Researcher: The target is an acyl carrier protein from Actinomycetes: MSETLIPTTTDHLSAVQAAVADALGIDASEAVPEATLLGELGAESIDLLDILFRLERATKVKITISDIADLLQGGIPDEEFGDENEVVNDRGLTHLESVLPQFDRSRLDEPLTAEGVLGLFTVQNLTDLLTERAQAAASA

The starting design is a 68-residue minibinder: SLFRNLVRRLLTDEMLEKMVERWGEGMDLEELFRLHDLFFGENDPDYEFRREMRRRLEEIYREWKRRQ

A model of the two together, with the target as the first chain:
Amino acid sequence: MSETLIPTTTDHLSAVQAAVADALGIDASEAVPEATLLGELGAESIDLLDILFRLERATKVKITISDIADLLQGGIPDEEFGDENEVVNDRGLTHLESVLPQFDRSRLDEPLTAEGVLGLFTVQNLTDLLTERAQAAASA
Amino acid sequence: SLFRNLVRRLLTDEMLEKMVERWGEGMDLEELFRLHDLFFGENDPDYEFRREMRRRLEEIYREWKRRQ
Repeated sequence: MSETLIPTTTDHLSAVQAAVADALGIDASEAVPEATLLGELGAESIDLLDILFRLERATKVKITISDIADLLQGGIPDEEFGDENEVVNDRGLTHLESVLPQFDRSRLDEPLTAEGVLGLFTVQNLTDLLTERAQAAASA
Repeated sequence: SLFRNLVRRLLTDEMLEKMVERWGEGMDLEELFRLHDLFFGENDPDYEFRREMRRRLEEIYREWKRRQ
């Protein structure tokens, strides 16, 4: 019988679920992949920080809030992504569809602000980002 | 960027106080700095803001420590 002391790369979802559960004081089974962190799971900004810190300790992969911000805007200049009220325009929505697989602009019932976009970030979105960063670190 | 500006608005004295209250017993100051640095990318050009927030975090932590 073999024992593994360190999780394999296929455990990224489990690592995220554990970090979310521990930060929020909930059961890991509640952190389903589709759940939004700030909305459905009720995380506050400090909880997001807690989650990222726990993930770094568990996986050795560092994800910053700035990394999430960069993913969401994709290097598109502010004036080409949204307006002065931070409402996302058509180009910004197209980018969000490319980086948030669950996002469907046709289901919006009001203008989407930058804060509203952050509220769409899910357990699966964080898992995908972790996977991407872990693969990049392994290739370095 | 729009989202980086949003993130900067989150990093207030109130947030720093919450960080110390939540983690001050379990972390030393160096660990708190690493936690604080999770707001920023590795090569983030906003280093003056980052240093100011670290300074404020250190002051809040040391005052909290004295009250323990």

Where do they meet?

Modeller: At a mostly helical site. The binder's first helix lies against target Ala69, Leu72, Gln73, Phe81, Ala114 and Val117. Its second and third helices cover target Ile46, Leu49, Phe53 and Ile65, and its arginines pair with nearby acidic residues. All structures and binding effects here are computed, not measured.

Researcher: Call the best design so far the parent, and compare each binder mutant with it. What about arginine 9 to valine in helix 1, with methionine 19 to glutamate in helix 2?

Modeller: The calculation disfavors this mutant. Position 9 loses its salt bridge to target Glu86, and Glu19 only grazes target Leu49, where methionine rested. Either loss could matter, despite a new bridge from binder Lys18 to target Glu44.

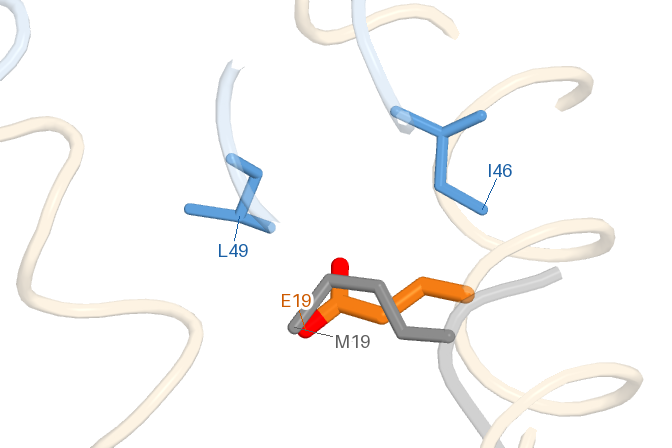
Methionine 19 to glutamate near target Ile46 and Leu49, with the old side chain gray, the new one orange and target residues blue. Only one of the repeated predictions is pictured each time, with dashes for its possible hydrogen bonds; some don't hold up in repeat predictions, and the text doesn't count them.

Researcher: Asparagine 5 to glutamine, in helix 1?

Modeller: The score is essentially unchanged, so the parent stays. A marginal contact with target Asp78 gives way to an equally marginal one with Glu86.

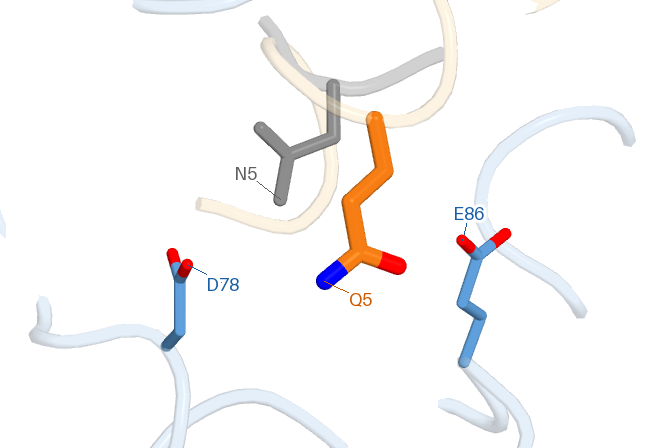
Asparagine 5 to glutamine, with target Asp78 and Glu86.

Researcher: Phenylalanine 40 to leucine, in the loop after helix 3?

Modeller: It comes out about level and is not kept. Both side chains merely brush the target, although the backbone of binder Phe39 gains a hydrogen bond to target Ser66.

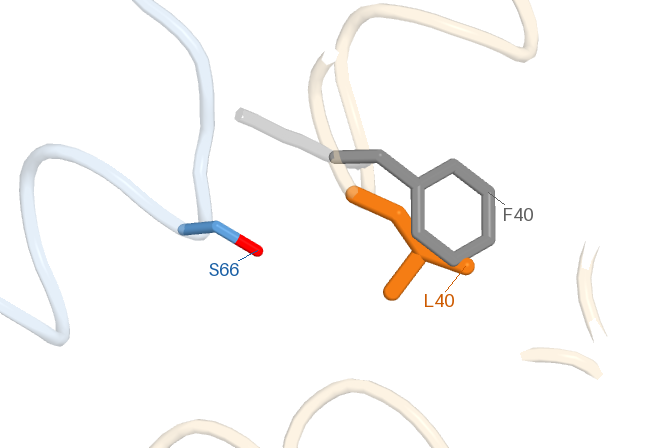
Phenylalanine 40 to leucine, beside target Ser66.

Researcher: Leucine 35 to phenylalanine, in helix 3?

Modeller: That mutant is inferior by the score. The ring keeps leucine's contacts with target Leu49 and Phe53 and also reaches Asp50. A bulky nonpolar group may fit poorly beside that carboxylate.

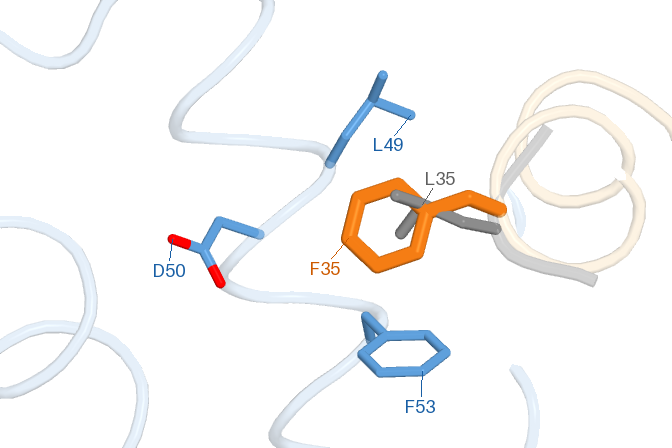
Leucine 35 to phenylalanine, with target Leu49, Asp50 and Phe53.

Researcher: Leucine 2 to methionine, at the start of helix 1, together with phenylalanine 40 to leucine?

Modeller: This pair is favored by the calculation and becomes the parent. Met2 keeps the backbone hydrogen bonds to target Gln73 and Asp78, and trades packing against Asp78 for Phe81 and Ala114. Binder Ser1 and Phe3 gain hydrogen bonds to target Gln73. Since Leu40 alone changed little, the flexible, nonpolar methionine probably drives the gain.

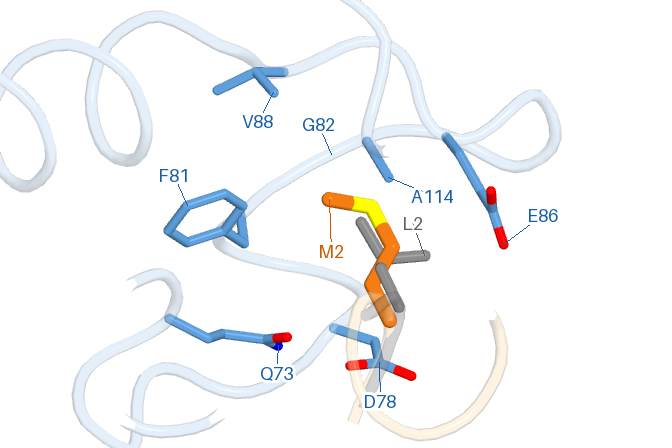
Leucine 2 to methionine, among target residues including Gln73, Asp78, Phe81 and Ala114.

Researcher: Phenylalanine 39 to tyrosine, at the end of helix 3?

Modeller: The calculation has no real preference, so Phe39 stays. Either ring lies against target Leu49 and Ile65, with the same backbone bonds to Ser66. The added hydroxyl finds no evident partner.

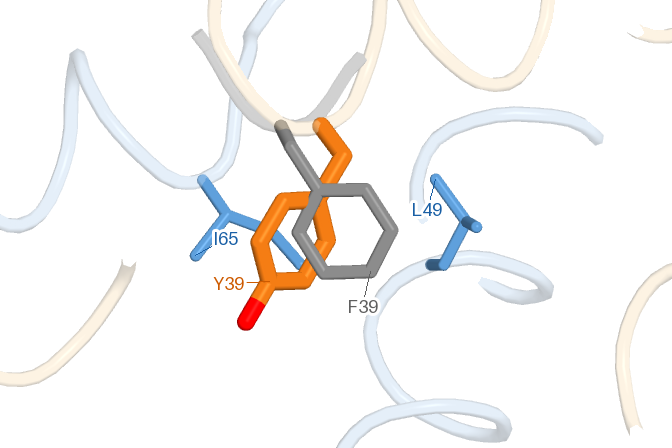
Phenylalanine 39 to tyrosine, with target Leu49 and Ile65.

Researcher: Serine 1 to asparagine at the terminus, leucine 6 to proline in helix 1, and lysine 18 to asparagine in helix 2?

Modeller: Together they are disfavored by the calculation. Asn1 hydrogen-bonds to target Ala69 and Asp78 instead of Gln73, Pro6 still touches target Ala114 and Glu115, and position 18 remains peripheral. Binder Phe3 loses its bond to target Gln73, and binder Arg4 its bridge to target Asp70. Proline may distort the helix, but its effect is not isolated.

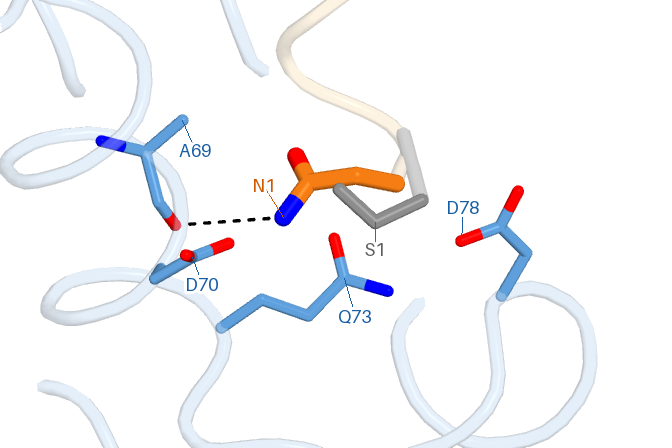
Serine 1 to asparagine, with target Ala69, Asp70, Gln73 and Asp78.

Researcher: Phenylalanine 3 to leucine, in helix 1?

Modeller: Leucine is superior by the score and is carried forward. It touches the same target residues as the ring: Ala69, Leu72, Gln73, Phe81, Ala114 and Val117. This largely hydrophobic pocket may accommodate the smaller side chain more comfortably, though the contacts alone do not show why.

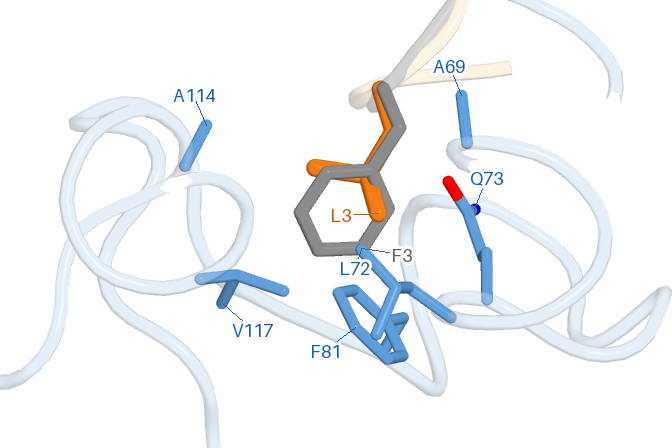
Phenylalanine 3 to leucine, amid target Ala69, Leu72, Gln73, Phe81, Ala114 and Val117.

Researcher: And phenylalanine 39 to leucine?

Modeller: By the score, it is inferior. Contacts with target Leu49, Ile65 and Ser66 persist, and a backbone bond to Ile65 appears, so the contacts leave the decline unexplained.

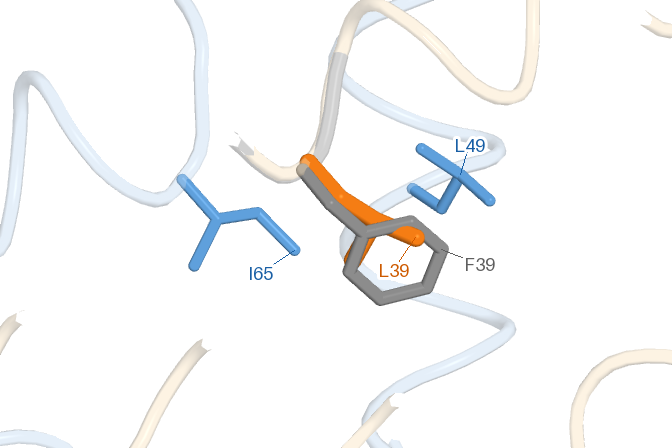
Phenylalanine 39 to leucine, with target Leu49 and Ile65.

Researcher: Valine 7 to isoleucine in helix 1, with tryptophan 23 to phenylalanine in helix 2?

Modeller: The calculation disfavors the combination. Ile7 reaches target Ser66 as well as Ile65, while Phe23 keeps target Ile46 and Asp50 but loses Leu49. Crowding at position 7 or reduced coverage at 23 could be responsible.

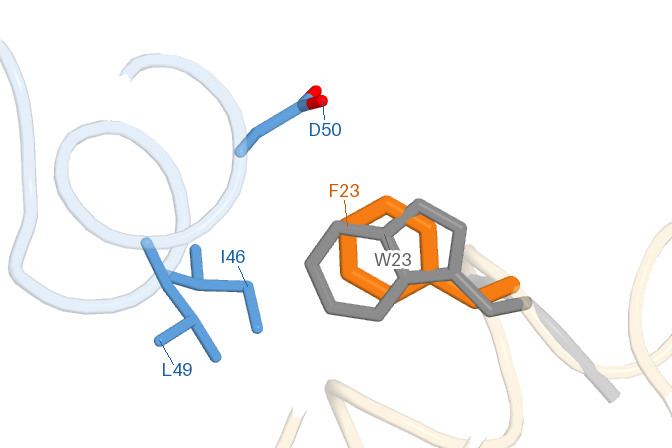
Tryptophan 23 to phenylalanine, with target Ile46, Leu49 and Asp50.

Researcher: Leucine 10 to methionine, histidine 36 to phenylalanine and glutamate 58 to lysine, in helices 1, 3 and 4?

Modeller: This mutant is superior by the score, and all three substitutions enter the parent. Met10 retains target Ser45 and extends to the nonpolar Ile65, while the backbone of binder Leu40 gains a bond to target Ser66. Positions 36 and 58 have no lasting target contact before or after, but could act through the fold or charge, so the credit cannot be assigned.

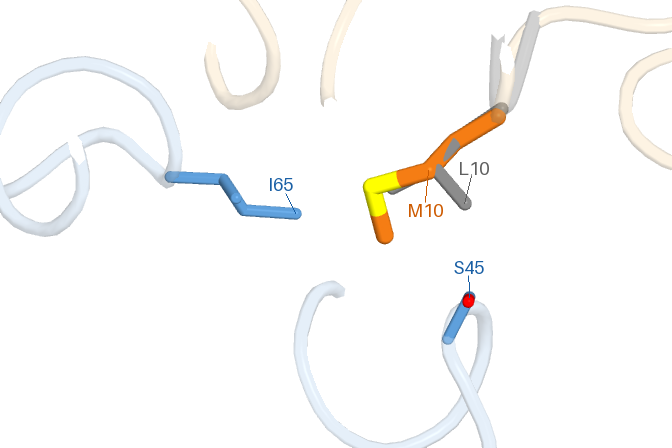
Leucine 10 to methionine, with target Ser45 and Ile65.

Researcher: What about methionine 10 to tyrosine?

Modeller: It roughly ties with the parent, which keeps Met10. Tyrosine holds on to target Ser45 and exchanges Ile65 for Leu118, perhaps an even trade of hydrophobic contacts.

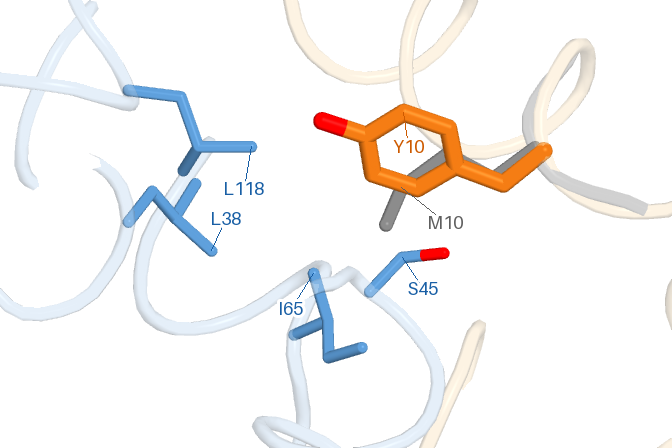
Methionine 10 to tyrosine, with target Leu38, Ser45, Ile65 and Leu118.

Researcher: Leucine 35 to valine with phenylalanine 39 to leucine, both in helix 3?

Modeller: The score hardly moves, and neither is kept. Val35 still meets target Leu49 and Phe53, and Leu39 still meets target Leu49 and Ile65. Leu39 alone was inferior earlier, so valine or the changed parent may offset its cost.

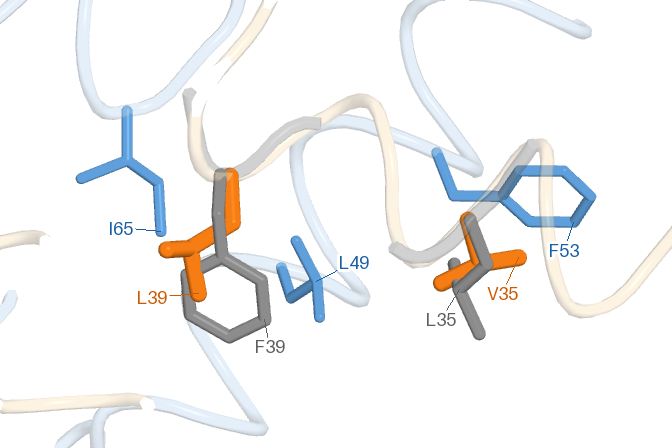
Leucine 35 to valine and phenylalanine 39 to leucine, with target Leu49, Phe53 and Ile65.

Researcher: Leucine 3 to arginine in helix 1, with leucine 38 to alanine in helix 3?

Modeller: The calculation strongly disfavors this mutant. Arg3 abandons the hydrophobic pocket for target Ser66 and Asp70, and binder Ser1 and Met2 lose their hydrogen bonds to the target. Ala38 gives up leucine's packing against target Leu49, Phe53 and Lys62, along with the backbone bond to Ile65. Both anchors appear damaged, though their shares of the loss are unknown.

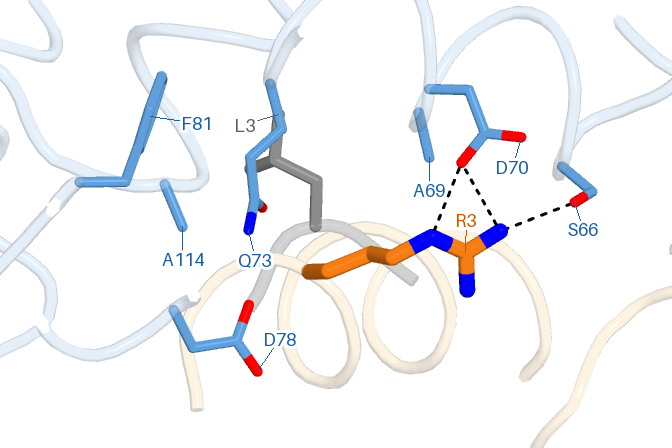
Leucine 3 to arginine, with target residues including Ser66, Asp70, Gln73 and Phe81.

Researcher: Glycine 26 to serine, in helix 2?

Modeller: There is no appreciable change, and the parent stands. Neither residue makes sustained contact with the target.

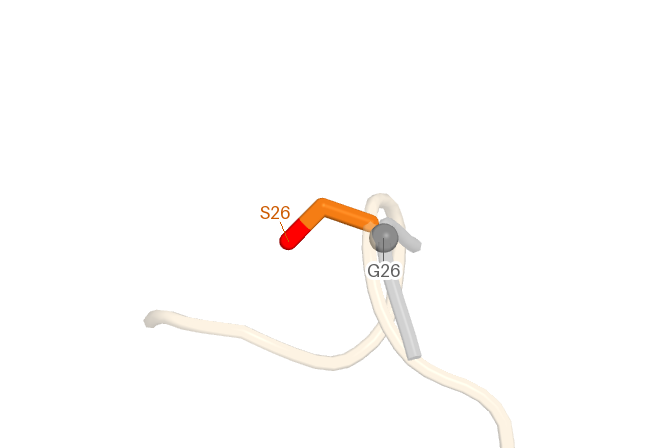
Glycine 26 to serine, with no target residue near enough to draw.

Researcher: Leucine 40 to proline, in the loop?

Modeller: Proline is far inferior by the score. The backbone hydrogen bond to target Ser66 disappears, binder Met10 loses target Ile65, and binder Met19 and Leu38 lose target Leu49. Phenylalanine and leucine were interchangeable here, so proline's constrained backbone and missing amide hydrogen are the likely problem.

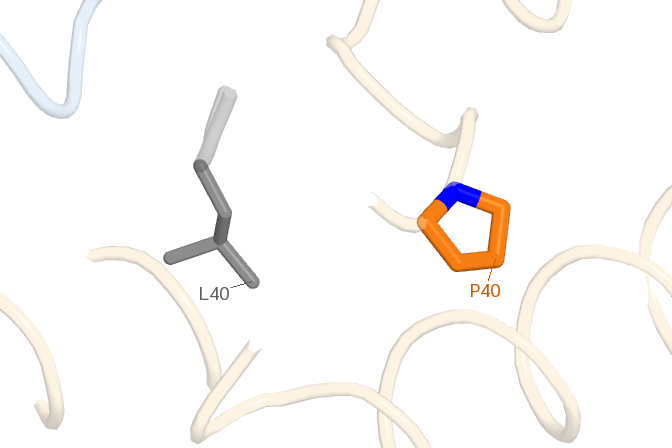
Leucine 40 to proline, with the old binder laid onto the new pose and no target residue near enough to draw.

Researcher: Which design is best overall?

Modeller: The one carrying Met2, Leu3, Met10, Phe36, Leu40 and Lys58. It is far superior to the start by the score, and its interface is predicted with confidence: SMLRNLVRRMLTDEMLEKMVERWGEGMDLEELFRLFDLFLGENDPDYEFRREMRRRLKEIYREWKRRQ

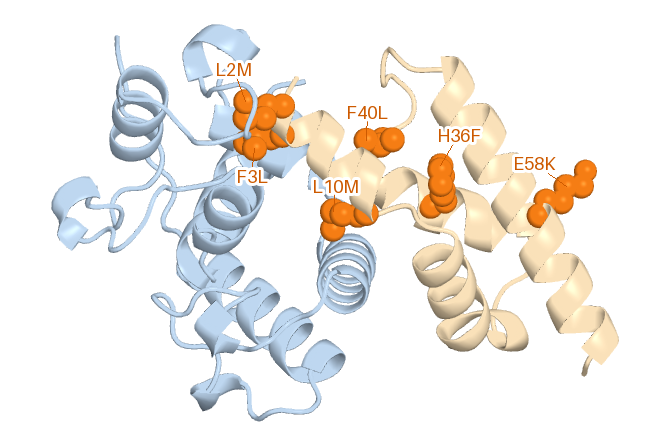
The final complex, with the target pale blue, the binder pale orange and the substituted side chains as orange spheres.

Researcher: So what does this target want from a binder?

Modeller: The predictions favor nonpolar side chains of suitable size in two areas. On binder helix 1, that means leucine in the pocket at position 3, probably methionine at 2, and methionine or tyrosine at 10. Over the target's Ile46, Leu49, Phe53 and Ile65, they favor retaining binder Met19, Trp23, Leu35 and Leu38, with an aromatic ring the safer choice at 39.

Around these, the favored design keeps binder Arg4, Arg9 and Arg22 paired with target carboxylates, and backbone hydrogen bonds from positions 2, 3 and 38 to 40. The predictions argue against proline at 40 and phenylalanine at 35. Less certainly, because the substitutions came in combinations, they also argue against charge at 3 or 19, proline at 6 and alanine at 38.